Client: The target is precorrin-6A/cobalt-precorrin-6A reductase from Bacillota: DKLHIVVDETEAADLAGKLAKENNNHVYLTTGSKTMHIIAKSEALKDCEVWTRILPTAEVLHMMEDLNVSPKRIVAVQGPFSYDMNRIMFHDTKASVVVLKNSG

The starting nanobody, numbered sequentially along its chain, is: QVQLQESGGGLVQAGGSLRLSCAASGTIVKKNLMGWYRQAPGKEREFVATISSYGSTDYADSVKGRFTISRDNAKNTVYLQMNSLKPEDTAVYYCAVLGGLRGGRNYWGQGTQVTVSS

Predicted structure:
Amino acid sequence: DKLHIVVDETEAADLAGKLAKENNNHVYLTTGSKTMHIIAKSEALKDCEVWTRILPTAEVLHMMEDLNVSPKRIVAVQGPFSYDMNRIMFHDTKASVVVLKNSG
Amino acid sequence: QVQLQESGGGLVQAGGSLRLSCAASGTIVKKNLMGWYRQAPGKEREFVATISSYGSTDYADSVKGRFTISRDNAKNTVYLQMNSLKPEDTAVYYCAVLGGLRGGRNYWGQGTQVTVSS
Repeated sequence: DKLHIVVDETEAADLAGKLAKENNNHVYLTTGSKTMHIIAKSEALKDCEVWTRILPTAEVLHMMEDLNVSPKRIVAVQGPFSYDMNRIMFHDTKASVVVLKNSG
Repeated sequence: QVQLQESGGGLVQAGGSLRLSCAASGTIVKKNLMGWYRQAPGKEREFVATISSYGSTDYADSVKGRFTISRDNAKNTVYLQMNSLKPEDTAVYYCAVLGGLRGGRNYWGQGTQVTVSS
């Protein structure tokens, strides 16, 4: 419900991990091609339950495997997504923190 | 316990090329993500390129088409071929082995300076 705007991926990941640990430890990443980078660098996310929404390509899935992302928490689907689809995705995973990329 | 040793940095004129190398030693999990990050004076460390154990690559938009990452899994070594260098590429370049989720440690090298003069 609260919006936090950060400039870089490290700050976003650290904030997300901190906020999630104050709740149910669930984080949902919708950062597209930057998701791998966020997961790879973050110390705060290493102990979180991390859901990712990624492109359904073999190359992206290979990177997710190397980052130890659970197959159970991968949503490999090409967008765009409606408001209601996003709402259901975040609700059904009980995400306490959702990370988005500010499009520019 | 992983140790990273970078090499290949230096001073080069704009338009030139450099090739960075980074050898990883110690206890390294077989499936790992390796990459390069950089930090310019007064700025935050930023992503440059990564390569998976399967050879899949990803690049920052600012370096696409100019930089090429590769790796030799038998030697646990990652390379960054940097072509068409620009003054804005000036930074300390850090090699990384990234552990991902479930508590794996990230390991960073000491950094190697790349300076691109105009």

Consultant: All structures and binding effects here come from prediction, not from laboratory measurement.

Client: The first trial makes G99S and L101I in the binder's CDR3. What happens?

Consultant: Predicted affinity falls. Leu101 originally nestles against the target's Ile39, Leu45, Val50 and Val69, while Gly99 only grazes the surface. The variant has no reliable pose, so the cause is unclear, and the starting design remains the reference.

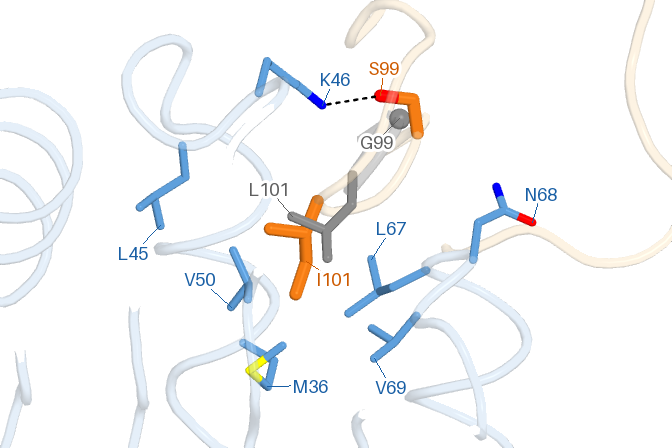
L101I and G99S near target Leu45, Val50 and Val69, with old side chains gray, new ones orange and target residues blue. Throughout, dashed lines are the polar contacts of just the one model drawn; the text goes by what most predictions agree on, which may be fewer bonds.

Client: What about N32K and L33F in CDR1?

Consultant: Computed binding goes up sharply, making this the reference. Binder position 32 hardly reaches the target either way. Phe33 keeps leucine's contacts with target Met36 and Leu67 and adds Met63 and Asp66. The larger ring plausibly covers this mostly hydrophobic helical patch better, though neither substitution is tested alone.

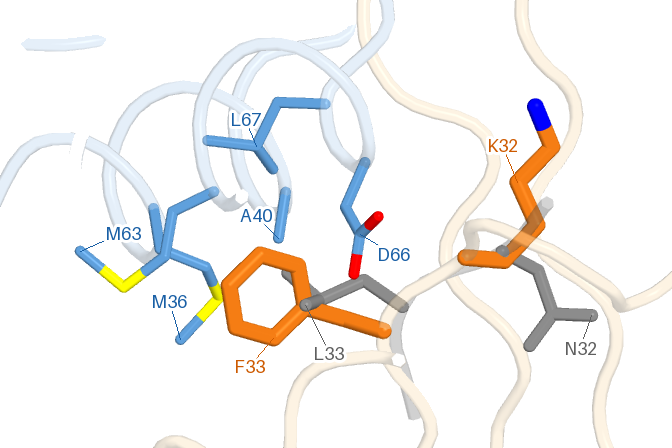
L33F and N32K beside target Met36, Met63, Asp66 and Leu67.

Client: And K31N, Y54L and R102Q, one in each CDR?

Consultant: That combination ranks lower. Asn31 cannot keep lysine's salt bridge to target Glu65. Gln102 preserves backbone bonds but loses arginine's packing against target Asn68 and Ser70. These losses may outweigh Leu54's added contact with target Glu59.

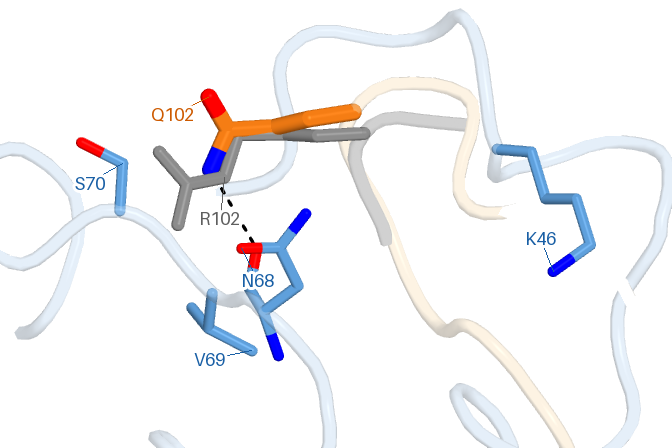
R102Q with target Lys46, Asn68 and Ser70.

Client: How do Y54R, L98W and R102Y fare?

Consultant: They are expected to hurt badly. Arg54 adds a hydrogen bond to target His62, and CDR3's Trp98 reaches target Lys41. But Tyr102 gives up target Asn68 and Ser70, and the binder's Lys31 salt bridge and Gly103 backbone bond disappear. The bulky aromatics may unsettle CDR3.

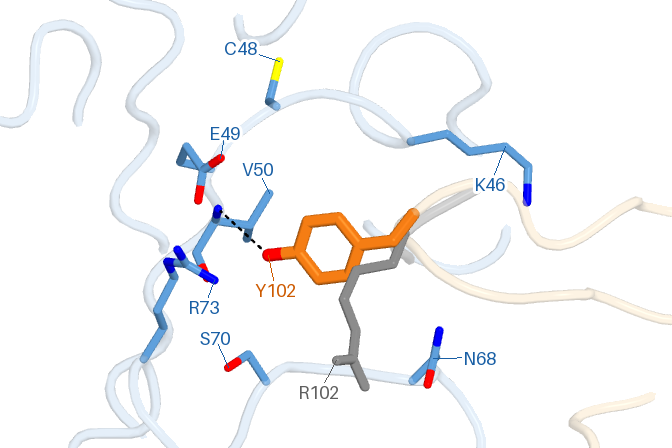
R102Y near target Lys46, Val50, Asn68 and Ser70.

Client: Suppose Y54R comes with S56T and L98I?

Consultant: Predicted affinity rises, and all three enter the reference. In CDR2, Arg54 hydrogen-bonds to target His62, where tyrosine only packed, and Thr56 keeps serine's contacts with target Glu59 and Met63. Ile98 touches target Met36 as well as Ala40, perhaps extending the hydrophobic patch. Since Arg54 appears here too, the previous drop probably involves its companions.

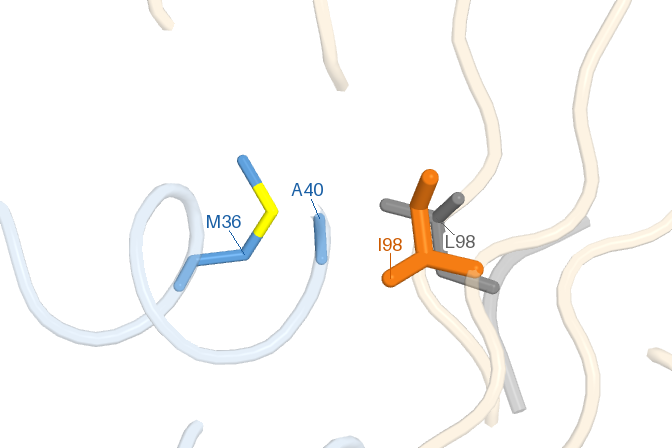
L98I against target Met36 and Ala40.

Client: What do K32Y, S53R and G103W do?

Consultant: Computed binding drops steeply, with no dependable pose. In the reference, CDR2's Ser53 hydrogen-bonds to target Asp66 through side chain and backbone, and CDR3's Gly103 pairs with the backbone of target Lys46. Such close approaches may leave little room for large side chains.

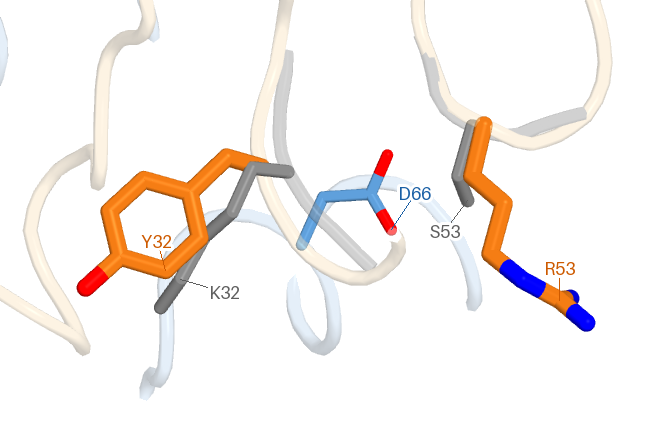
S53R and K32Y near target Asp66, with the variant laid onto the reference pose.

Client: How about T56L and L101F?

Consultant: The pair is predicted to weaken binding. Phe101 touches more of the target, including Leu29, Met36 and Ala40, but binder Phe33, Thr50 and Ile98 all lose Met36. Leu56 also cannot hydrogen-bond to target Glu59. The ring may win its contacts at its neighbours' expense.

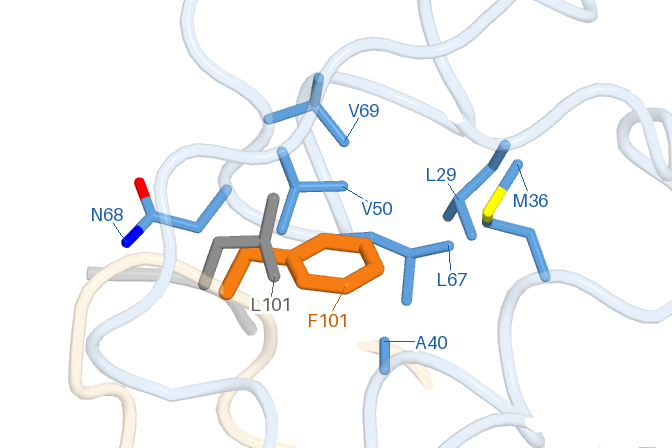
L101F among target Leu29, Met36, Ala40 and Val50.

Client: And G99H with R105Y, both in CDR3?

Consultant: This ranks far lower and gives no trustworthy pose. Both original residues only brush the target around Lys46, so lost contacts explain little. Glycine may permit a loop shape that histidine resists.

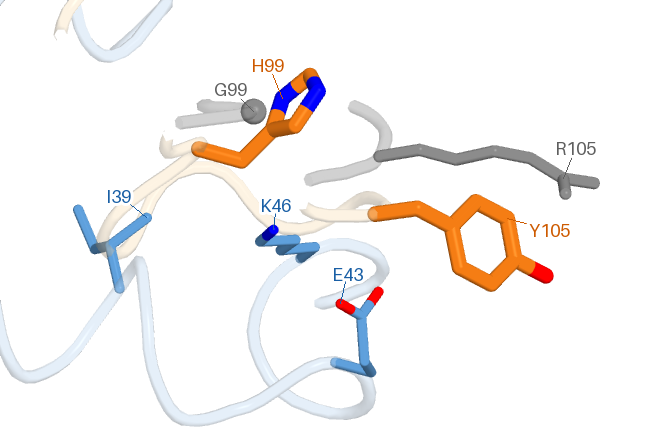
G99H and R105Y near target Ile39, Glu43 and Lys46, with the variant laid onto the reference pose.

Client: What follows from F33S, S53N and R54W?

Consultant: A large fall in predicted affinity. Ser33 hydrogen-bonds to target Asp66 but abandons the ring's packing on Met36, Met63 and Leu67. Asn53 keeps only its backbone bond to Asp66, and Trp54 trades the hydrogen bond to target His62 for one to Glu65. Uncovering the hydrophobic patch is a likely cost.

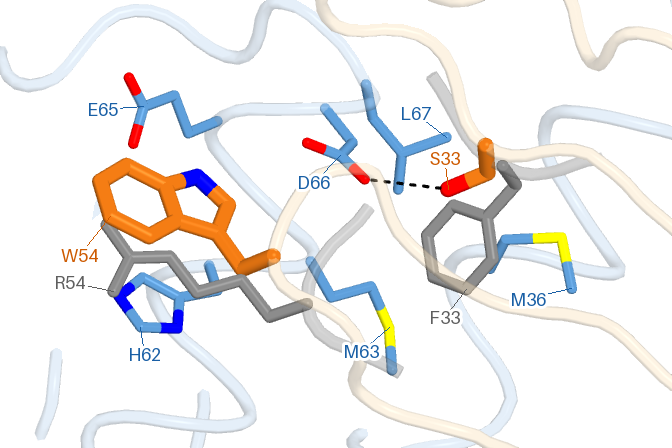
F33S and R54W with target Met36, His62, Glu65 and Asp66.

Client: What if the substitutions are D58A and L101M?

Consultant: Computed binding goes down a long way. CDR2's Ala58 touches target His37 but loses aspartate's hydrogen bond to it. Met101 leaves target Ile39 and reaches Met36, which binder Phe33, Thr50 and Ile98 again lose. The echo of Phe101 suggests that reaching further here disturbs the surrounding packing.

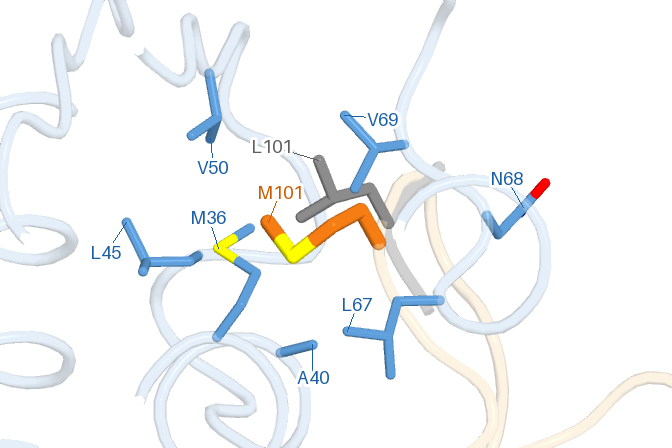
L101M among target Met36, Ala40, Leu45 and Val50.

Client: How do T50I, S52R and T56I in CDR2 compare?

Consultant: They rank much lower. Arg52 forms a salt bridge with target Asp66, which serine hardly touched, but binder Ser53 loses both bonds to that residue. Ile56 loses the hydrogen bond to target Glu59, and Ile50 contacts target His37 instead of Met36. One new charge pair apparently cannot replace that network.

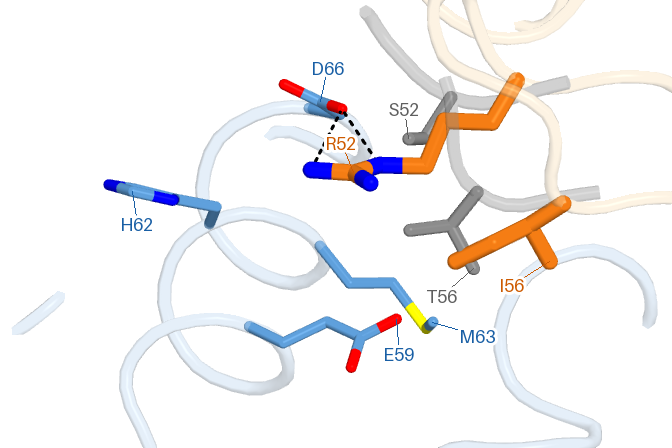
T56I and S52R near target Glu59, Met63 and Asp66.

Client: And S52L, I98P and G103L?

Consultant: These are predicted to weaken binding greatly, and the pose shifts. Leu52 and Leu103 find hydrophobic partners, but Pro98 leaves target Met36 and Ala40, position 103 loses its backbone bond to target Lys46, and binder Phe33 loses both methionines. Proline's rigidity or the added bulk may be responsible.

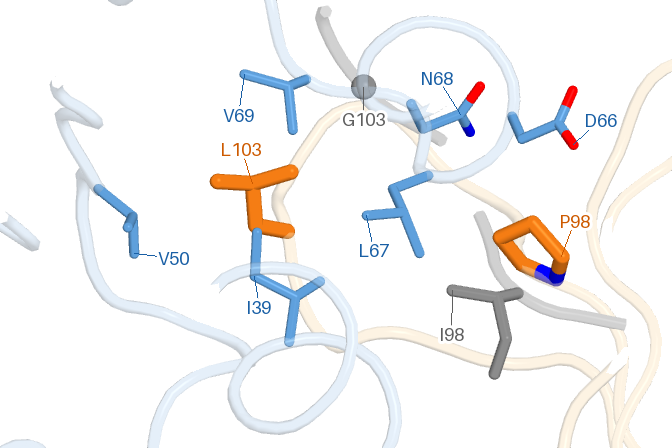
G103L and I98P near target Ile39, Val50 and Leu67, with the old binder laid onto the new pose.

Client: What comes of S53D, G100A and R105S?

Consultant: Predicted affinity plunges, and no reliable pose emerges. Asp53 would put a negative charge beside target Asp66, where serine hydrogen-bonds. Binder positions 100 and 105 make only glancing contact in the reference, though losing Gly100 could strain CDR3.

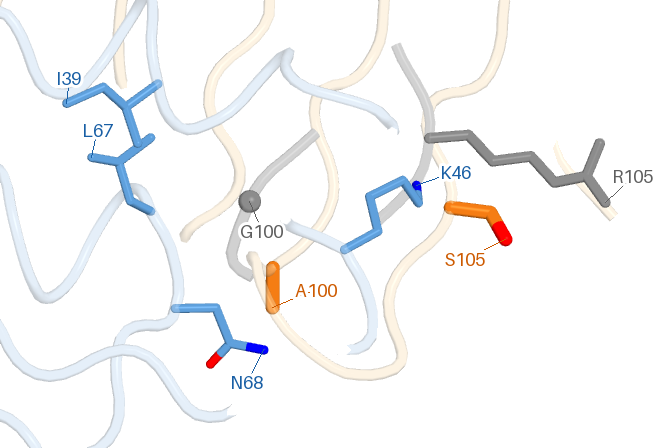
G100A and R105S near target Ile39, Lys46 and Asn68.

Client: How about D58Y, G100S and G103D?

Consultant: They are expected to hurt severely. Without a credible pose I can only infer why: Tyr58 replaces the aspartate bonded to target His37, and CDR3 loses two glycines that may let it bend against target Lys46.

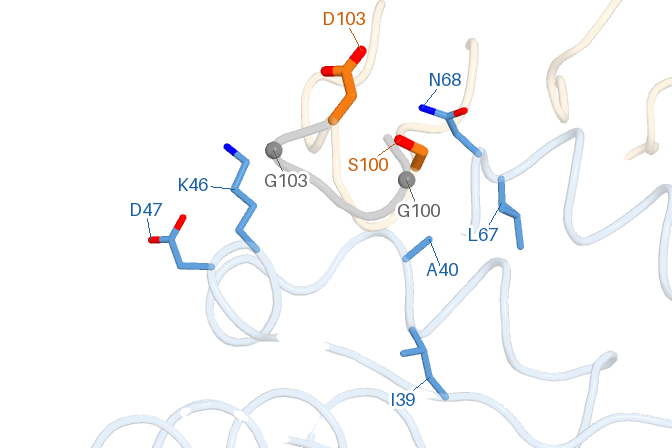
G100S and G103D near target Lys46, Asp47 and Asn68.

Client: And S52V with N106L?

Consultant: Computed binding is far lower, and the pose is uncertain. CDR3's Asn106 hydrogen-bonds to target Lys46 and the backbone of Ala40, which a leucine side chain cannot do. Valine may also crowd the space near target Met63 and Asp66.

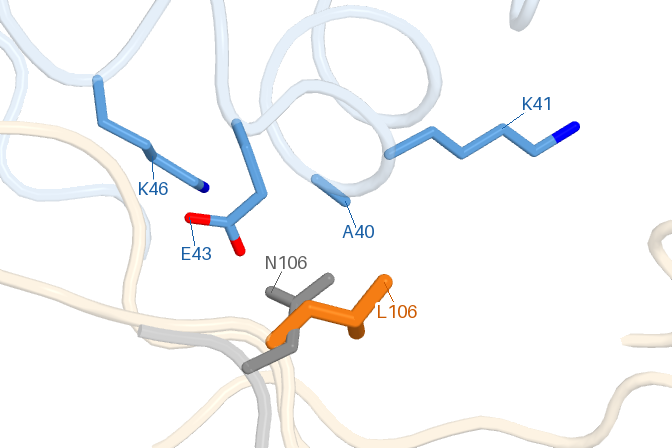
N106L beside target Ala40, Glu43 and Lys46.

Client: What do S52N, G99N and L101R give?

Consultant: A much lower ranking, without a dependable pose. Arg101 would bring a charge to the hydrophobic site at target Ile39, Val50 and Val69. The two asparagines replace small, marginally contacting residues and could contribute too.

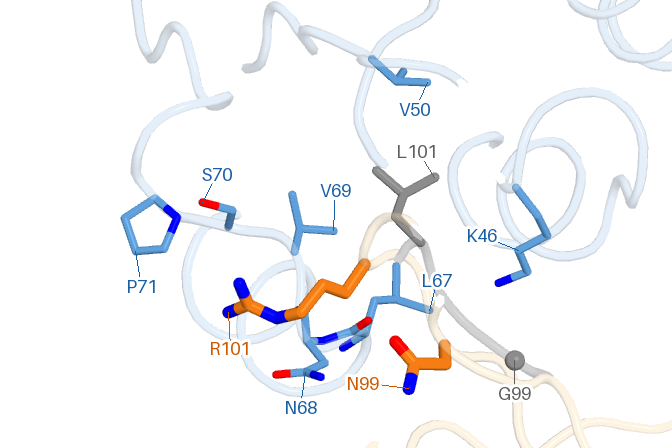
L101R and G99N near target Lys46, Val50 and Val69.

Client: And F33I, T56S and L101T?

Consultant: Predicted affinity is about unchanged, so the reference stays. Ile33 loses target Met36 but keeps Met63, Asp66 and Leu67, while Ser56 retains the bond to target Glu59. Thr101 loses target Val69 but still touches Ile39 and Val50, and adds a hydrogen bond to the backbone of Asn68, which may offset the reduced packing.

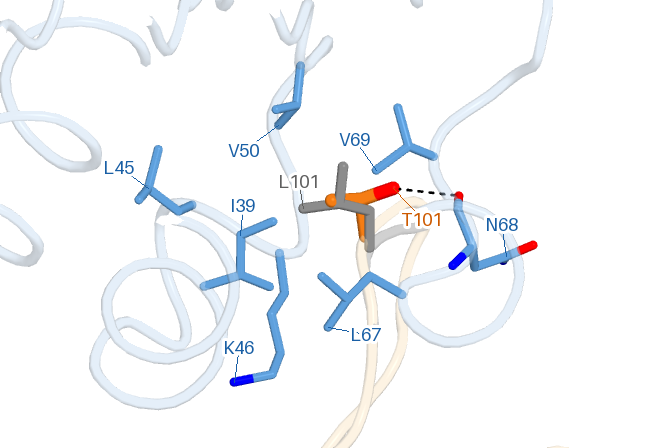
L101T with target Ile39, Val50, Asn68 and Val69.

Client: Which design comes out best overall?

Consultant: The one carrying N32K, L33F, Y54R, S56T and L98I. Its computed binding is far above the start's, with moderate confidence in the interface. Its sequence is: QVQLQESGGGLVQAGGSLRLSCAASGTIVKKKFMGWYRQAPGKEREFVATISSRGTTDYADSVKGRFTISRDNAKNTVYLQMNSLKPEDTAVYYCAVIGGLRGGRNYWGQGTQVTVSS

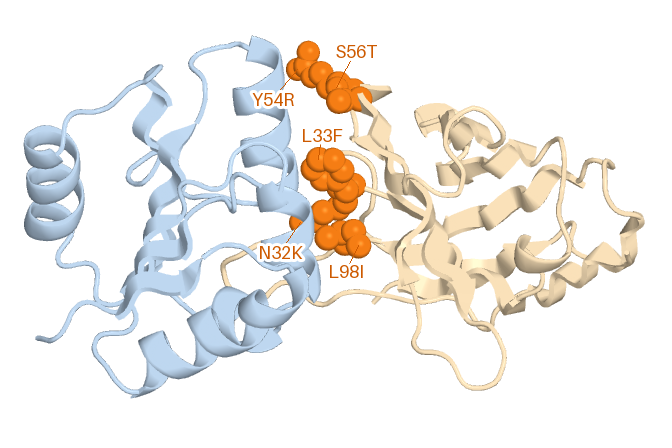
The final complex, target pale blue and binder pale orange, with side chains that differ from the start as orange spheres.

Client: What does this target want from a binder?

Consultant: The predictions favor hydrophobic cover for the target's Met36, Ala40, Met63 and Leu67, shared between phenylalanine at binder position 33 and isoleucine at 98. Isoleucine at 33 is tolerated in one combination. Position 101 suits leucine, or possibly threonine, against target Ile39 and Val50, with its backbone bonded to Leu67 and Asn68.

Around that core, they favor polar partners: binder Lys31 for target Glu65, Ser53 for Asp66, Arg54 for His62, threonine or serine at 56 for Glu59, and Asp58 for His37. In CDR3, binder Arg102 holds target Asn68, and the backbone of residues 102 to 104 joins Asn106 in holding target Lys46.

They disfavor replacing the binder's glycines at 99, 100 and 103, enlarging Ser52 or Ser53, making 33 small and polar, or putting a ring, a longer chain or a charge at 101. Every trial combines substitutions, so these single-position preferences remain inferences.